Side-chain swaps in a nanobody against a potential acrAB operon repressor

The target is a potential acrAB operon repressor from Bacillota, possibly a single domain of it: MGNRKEEILIVALHLFARDGYEAVSVSQIAGELDMTKGALYRHYKSKRDIFDSIVKRMEQQDGEQASDYDMPEDEKESMPEEYEDISLDDFVEYSKSMFEYWTEDDFASSFRKMLTIEQFRSEEMQNLYQQYLVSGPAEYVKELFKNMKMNHPEENAVKFYANMFFYYSLYDGAANKTKAKSQFEQMLDRIVEEMKKYEL

The starting design is a nanobody (VHH): QLQLVETGGGLVKPGGSLRLSCVVSGFDILDFSMAWVRQAPGKELEWVSDINPVTGETYYADSVKGRFTISTDNAKNTLYLQMSSLKPEDTAVYYCARRPAFPPGGYRYWGQGTQVTVSS

Folding the sequences together gives this model.
Amino acid sequence: MGNRKEEILIVALHLFARDGYEAVSVSQIAGELDMTKGALYRHYKSKRDIFDSIVKRMEQQDGEQASDYDMPEDEKESMPEEYEDISLDDFVEYSKSMFEYWTEDDFASSFRKMLTIEQFRSEEMQNLYQQYLVSGPAEYVKELFKNMKMNHPEENAVKFYANMFFYYSLYDGAANKTKAKSQFEQMLDRIVEEMKKYEL
Amino acid sequence: QLQLVETGGGLVKPGGSLRLSCVVSGFDILDFSMAWVRQAPGKELEWVSDINPVTGETYYADSVKGRFTISTDNAKNTLYLQMSSLKPEDTAVYYCARRPAFPPGGYRYWGQGTQVTVSS
Repeated sequence: MGNRKEEILIVALHLFARDGYEAVSVSQIAGELDMTKGALYRHYKSKRDIFDSIVKRMEQQDGEQASDYDMPEDEKESMPEEYEDISLDDFVEYSKSMFEYWTEDDFASSFRKMLTIEQFRSEEMQNLYQQYLVSGPAEYVKELFKNMKMNHPEENAVKFYANMFFYYSLYDGAANKTKAKSQFEQMLDRIVEEMKKYEL
Repeated sequence: QLQLVETGGGLVKPGGSLRLSCVVSGFDILDFSMAWVRQAPGKELEWVSDINPVTGETYYADSVKGRFTISTDNAKNTLYLQMSSLKPEDTAVYYCARRPAFPPGGYRYWGQGTQVTVSS
């Protein structure tokens, strides 16, 4: 038996990623699965409930669960931990993995596309787009570069992250996805090399 | 610089109420999910509640469900925890926390905490 609730969630997300959240009806989602609207409502209370479940799943995939706050028993500290010592090269490899996640993972890429369409249609969707794809990630990169003691950490963080953002669009329109991904990775390596060389 | 500053703790009798506040500076709470966590003396950190300030979605640990309410005032960059029907087992230091932005990893931030004591 497939998880019927999961099937509804995935189909809904794909429709949202294609047509936008506002344009998709519960009847349309049910139709894709050859089920009645009433049968769908046994699993989800509303289109909004489906959307909320999509966001909840993204939070779980990002590792943002309650258990993420549990500390090992032998480390009984309750204060903020020091930042993990991560090199710029390590962060570059992490960023390549994150690019693959946001472009090639079925769920994550669909979520990104849905937010991209919806960002202009409500303040909530605009803020969610910013949270996941623009100001949230950019803030993290700025904090990372500050902790690494990089020169001009705010400016360099924007330069670094803008490369990912541009290449999401390039990837989305590319006939050859493998080539587009390779182009991103080569450009990222070059941008990082320039940052190290000039230490702007 | 990044700061999360908790206030509103204190001594309260069982059945009483308190409202905790967390004023955030150095980042916009709209960019992250926010949480309350607590630590009782000699115990592990315990997650209490999460909120996504953008969607308003809230989550609660079973131990506090129905008694605690998490909320934000996004314009003031402030997170709240309204606590009602307090019990002696709610005694703990309460921390405001920012959830990590990226999987895997990311930076965790907690404030210095505020003490809540529930006793006769």

All structures and binding effects here are model predictions, and experiments might show something different. Numbering is sequential along each chain and follows no antibody scheme.

The nanobody sits on a mostly helical surface. Its CDR1 loop meets target Gln131, Ser135 and Glu139, while CDR2 spans from target Asp52 and Glu59 to Leu128. CDR3 rests against target Tyr94, Pro137 and Tyr140 and forms a salt bridge with target Glu143. Each variant is built on the best design so far, the incumbent, and compared with it.

1. E57L replaces a CDR2 glutamate lying against target Asp52. The variant is predicted to bind better and becomes the incumbent. Leu57 nestles against target Asp52, Val55 and Lys56, and the pose shifts, rearranging the CDR3 contacts. The swap probably helps by removing repulsion between two acids while adding nonpolar contact.

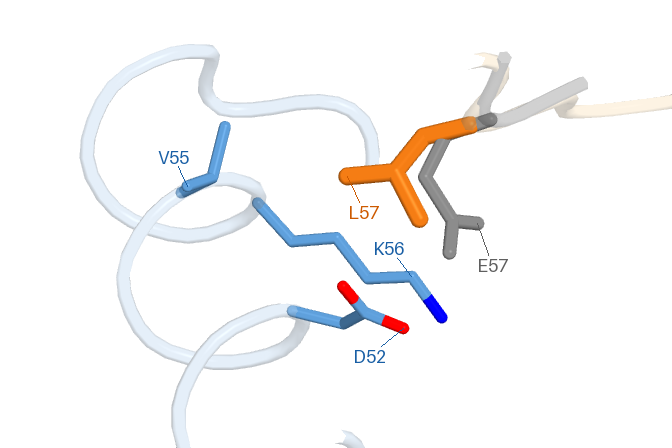
E57L, with the old side chain in gray, the new one in orange, and target Asp52, Val55 and Lys56 in blue. The close-ups each come from a single predicted structure, whose polar contacts are dashed; the discussion ignores those that don't recur across predictions.

2. L30H changes a CDR1 leucine whose backbone hydrogen-bonds to target Gln131. The swap is computed to be strongly unfavorable and is dropped. His30 only grazes target Asn127 and Gln131, the hydrogen bond disappears, and binder Ala101 leaves target Gln131 and Tyr132. Leucine may help hold the loop in position.

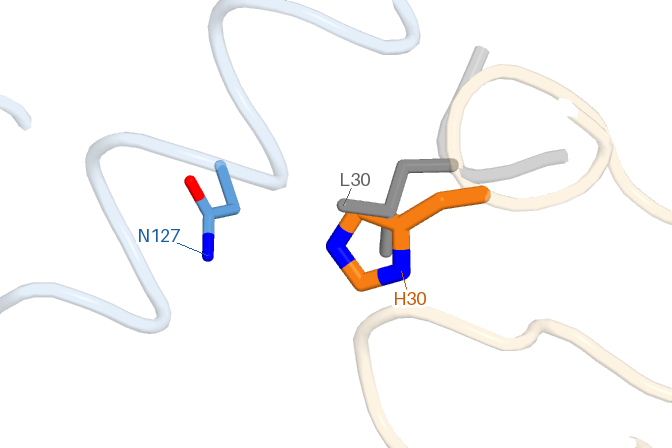
L30H beside target Asn127.

3. R108S shortens a CDR3 arginine that brushes target Asp70 and Tyr83. Predicted binding is about the same, so the incumbent stays. Ser108 meets target Met79, but some framework contacts lapse, perhaps offsetting any gain.

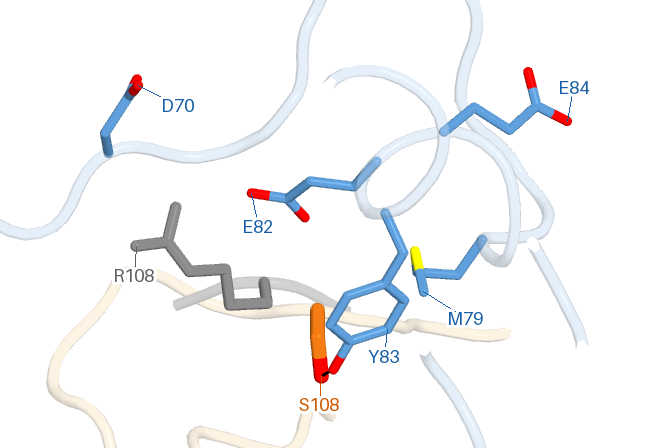
R108S with target Asp70, Met79 and Tyr83.

4. F32S removes a CDR1 ring resting on target Glu139. The swap is computed to be roughly neutral and is not kept. The pose shifts, leaving Ser32 in faint contact with target Gln131, while the framework reaches target Lys76 and Pro80. The ring seems dispensable in this setting.

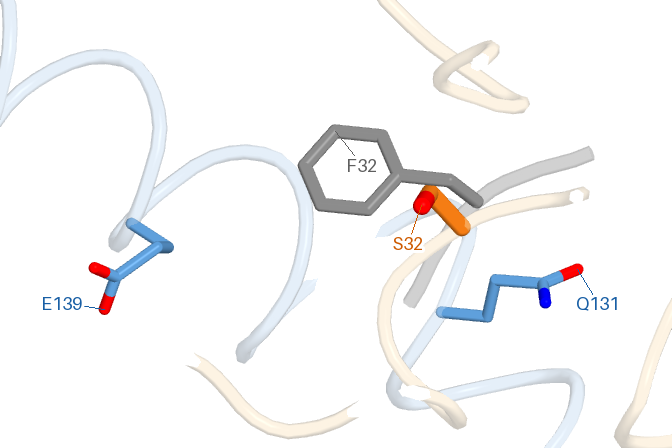
F32S with target Gln131 and Glu139.

5. R98H replaces a CDR3 arginine that hydrogen-bonds to target Tyr83 and forms the salt bridge with Glu143. The variant is predicted to bind about as well as the incumbent, which remains. His98 finds no lasting partner in the shifted pose. The bridge may be worth little, as is common when water competes for the charges.

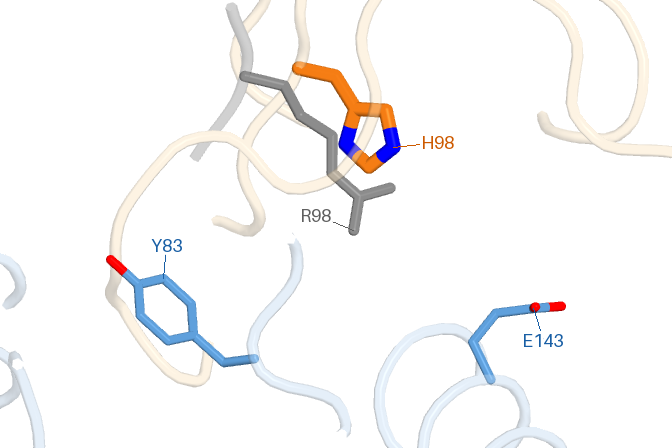
R98H with target Tyr83 and Glu143.

6. Y59N and F102Y come together. Binder Tyr59 touches target Lys56 and hydrogen-bonds to Glu59, while binder Phe102 lies against target Met98, Tyr101, Trp102 and Tyr132. Predicted binding hardly moves, and neither swap is kept. Asn59 only skims its old partners, and Tyr102 retains target Tyr101 alone. A new backbone hydrogen bond from binder Thr58 to target Lys56 may compensate.

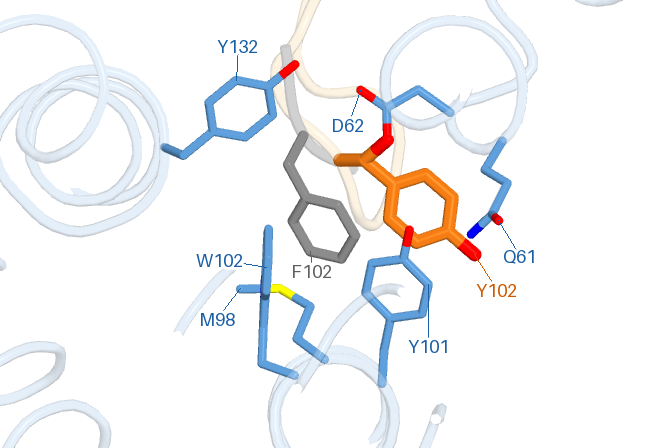
F102Y with target Met98, Tyr101, Trp102 and Tyr132.

7. Y59S trims the same CDR2 tyrosine, the partner of target Lys56 and Glu59. The computed effect is negligible, and the incumbent holds. Ser59 keeps just a glancing contact with target Lys56, suggesting that the ring and its hydrogen bond add little.

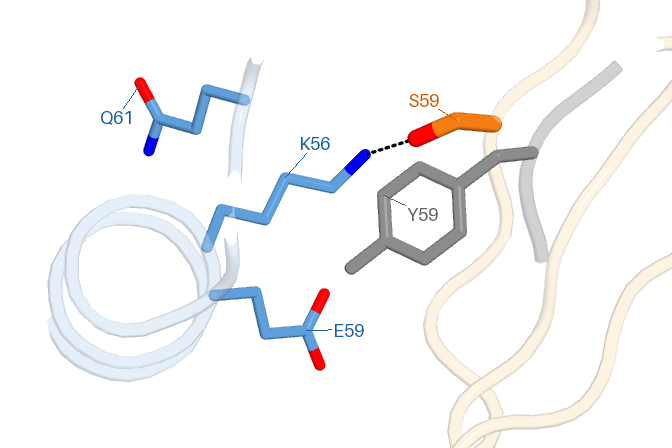
Y59S with target Lys56, Glu59 and Gln61.

8. R108D reverses the charge of the arginine lying loosely by target Asp70 and Tyr83. This swap is computed to be favorable and joins E57L in the incumbent. The pose shifts, Asp108 lightly touches target Pro80, Tyr83 and Tyr140, and binder Arg98 loses its salt bridge. These contacts do not explain the gain. Since serine made no difference here, simply removing arginine seems insufficient.

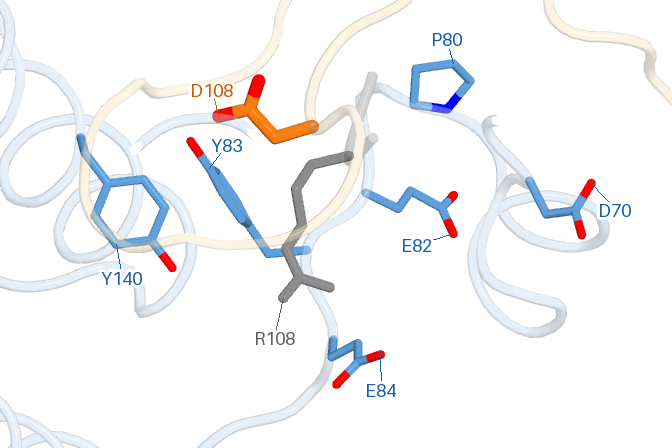
R108D with target Asp70, Pro80, Tyr83 and Tyr140.

9. F27H and F32L alter two CDR1 rings that both lean on target Glu139. The variant is predicted to bind worse and is set aside. His27 keeps that contact and hydrogen-bonds to target Glu143, the Leu32 backbone bonds to target Gln131, and binder Arg98 regains its salt bridge. The new polar contacts may not repay the cost of shedding water, though neither swap can be blamed individually.

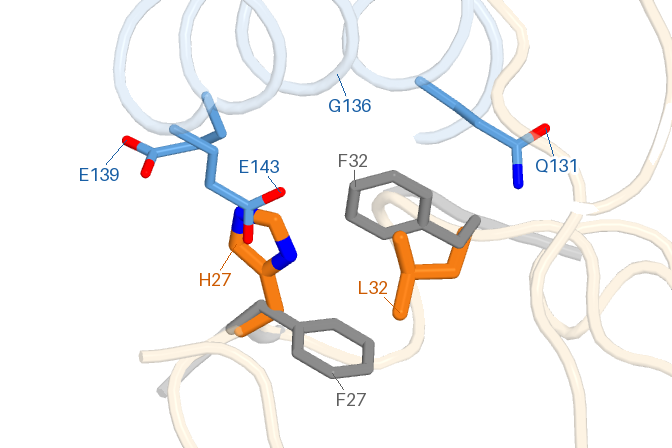
F27H and F32L with target Gln131, Glu139 and Glu143.

10. N52T is paired with F102M. Binder Asn52 hydrogen-bonds to target Glu59 and Gln131, and binder Phe102 now touches target Met98, Trp102 and Pro137. Predicted binding is far worse, so both swaps are discarded. Thr52 bonds only to target Glu59, and binder Leu30 also loses its bond to target Gln131. Met102 reaches target Phe91, Tyr94, Tyr140 and Met164. The lost hydrogen bonds, the lost ring or both could be responsible.

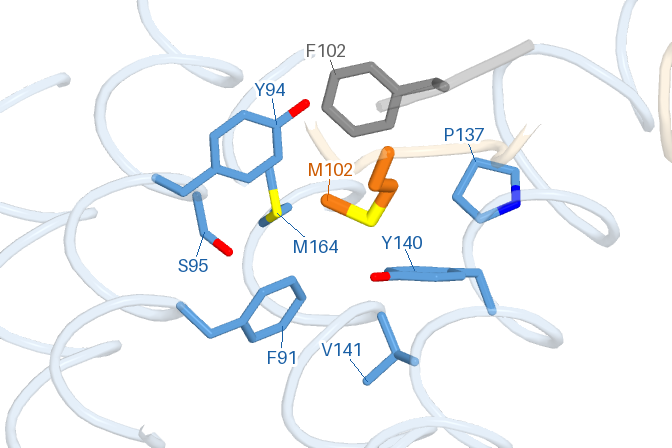
F102M, with the old binder laid onto the new pose, among target Phe91, Tyr94, Tyr140 and Met164.

11. F102W and P103A change CDR3 neighbors: the phenylalanine against target Met98, Trp102 and Pro137, and a proline against target Tyr94 and Tyr140. Together they are computed to be about neutral and are not carried forward. In a shifted pose, binder Trp102 lies along target Tyr132, Gly136, Pro137 and Tyr140, with a backbone hydrogen bond to target Trp102. Ala103 touches target Met98. A larger ring and a looser backbone may offset each other.

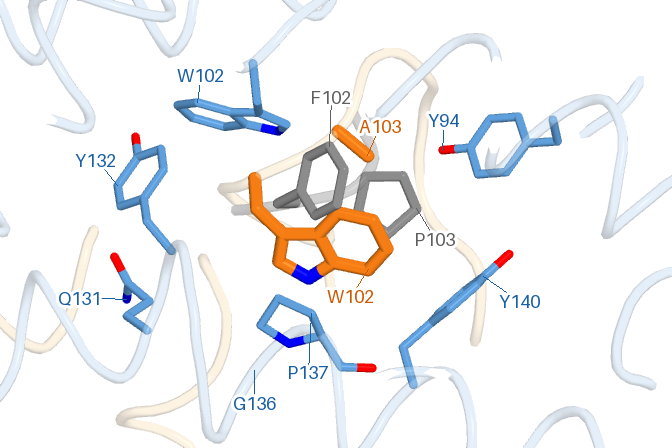
F102W and P103A with target Tyr94, Trp102, Tyr132, Pro137 and Tyr140.

12. L30Y and R99I replace the leucine whose backbone bonds to target Gln131 and a CDR3 arginine just within reach of target Glu59. The variant is predicted to bind far worse, leaving the incumbent in place. Tyr30 hydrogen-bonds to target Asn127 instead, Ile99 has no stable contact, and the pose shifts, with binder Asp31 no longer nestled against target Ser135 and Gly136. A ring at position 30 may again displace CDR1, although R99I could contribute.

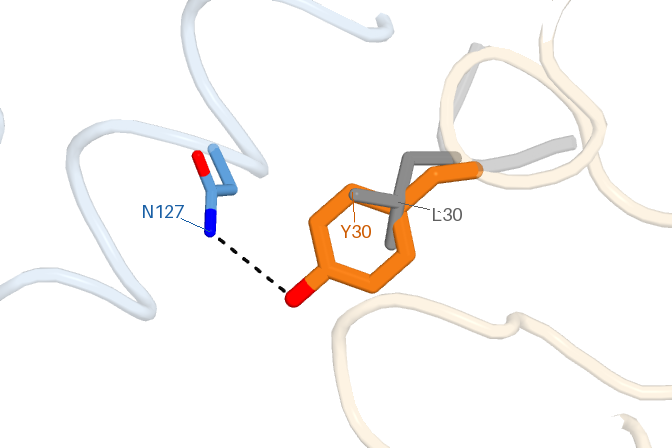
L30Y beside target Asn127.

13. L30P puts proline in place of that same leucine, the backbone partner of target Gln131. The swap is computed to be unfavorable and is rejected. Pro30 preserves the hydrogen bond, so the contacts offer no clear explanation. Leucine's shape or backbone freedom may suit the loop better.

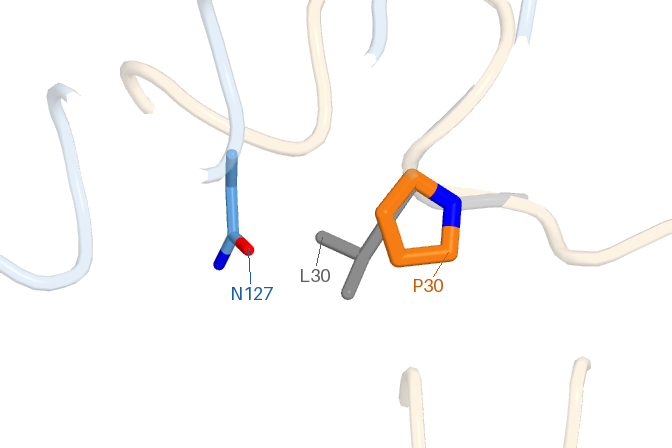
L30P beside target Asn127.

14. G26H and F102W change a CDR1 glycine that grazes target Glu139 and the phenylalanine touching target Met98, Trp102 and Pro137. The variant is predicted to bind better, and both swaps enter the incumbent. His26 only brushes target Glu139 and Lys142. Binder Trp102 keeps the old ring's partners and adds target Phe91, Tyr140, Val141, Tyr161 and Met164. Filling this hydrophobic pocket is the likely benefit, though neither swap is tested alone. Tryptophan sits differently in variant 11, so binder Pro103 may help aim it.

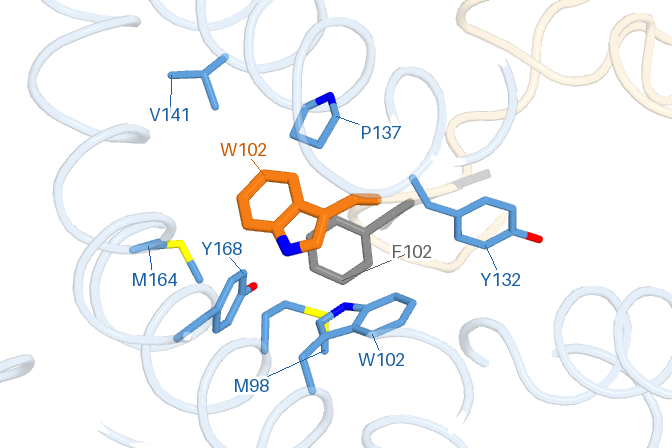
F102W among target Met98, Trp102, Pro137, Val141 and Met164.

15. V54H and P100F replace a CDR2 valine tucked against target Glu124, Asn127, Leu128 and Gln131, and a CDR3 proline on target Tyr140. The pair is computed to be highly unfavorable and is dropped. His54 keeps only target Asn127 and Gln131, Phe100 makes no persistent contact, and the pose shifts, breaking the bond from binder Leu30 to target Gln131. Either larger side chain may fit poorly.

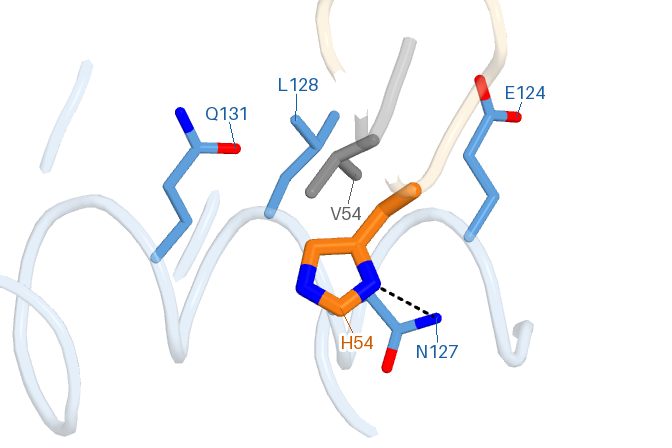
V54H with target Glu124, Asn127, Leu128 and Gln131.

16. P103K replaces the proline now resting on target Tyr94, Met98 and Tyr140. Predicted binding is essentially unchanged, and the incumbent stands. Lys103 touches the same residues, probably through the nonpolar stretch of its side chain, so proline is not strictly required.

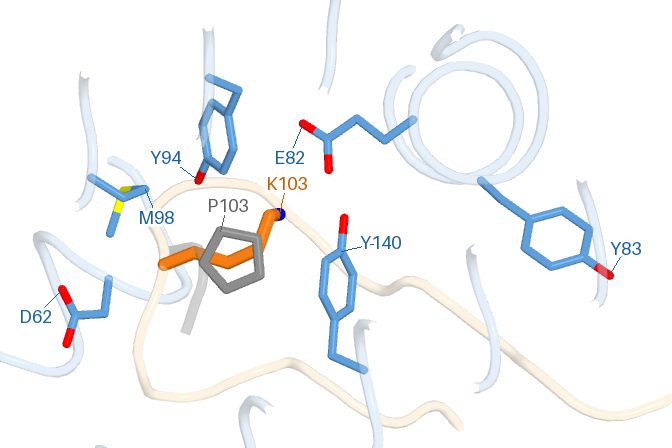
P103K with target Tyr94, Met98 and Tyr140.

The best design overall carries G26H, E57L, F102W and R108D. It has a confidently modelled interface and is predicted to bind far better than the start: QLQLVETGGGLVKPGGSLRLSCVVSHFDILDFSMAWVRQAPGKELEWVSDINPVTGLTYYADSVKGRFTISTDNAKNTLYLQMSSLKPEDTAVYYCARRPAWPPGGYDYWGQGTQVTVSS

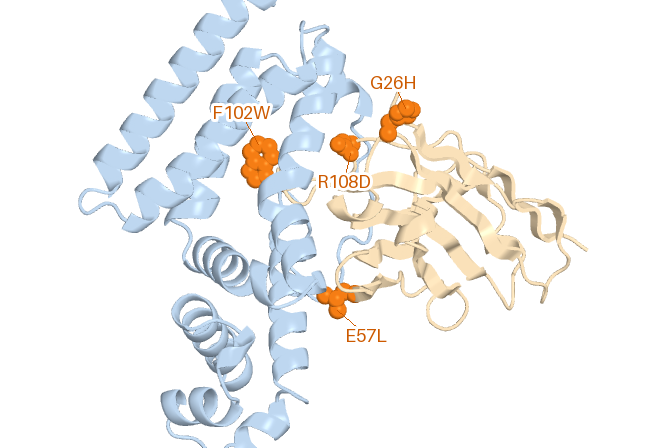
The final complex, with the target in pale blue, the binder in pale orange and the side chains that differ from the start as orange spheres.

Against this target, the predictions favor a large aromatic side chain at binder position 102, reaching the pocket lined by target Phe91, Met98, Trp102 and Met164, although tryptophan's gain appears only alongside His26. They favor leucine over glutamate at position 57, next to target Asp52, and aspartate at 108 for less clear reasons. They also favor keeping binder Leu30, Asn52 and Val54 around target Gln131: every large loss coincides with losing the backbone hydrogen bond from position 30, though the evidence for 52 and 54 comes from paired swaps.

Binder positions 32, 59, 98 and 103 each tolerate at least one swap with little predicted effect. The things to avoid are an acid facing target Asp52, an aromatic ring or proline at position 30 and, more tentatively, added bulk at 54 or 100 or replacing both CDR1 phenylalanines at once.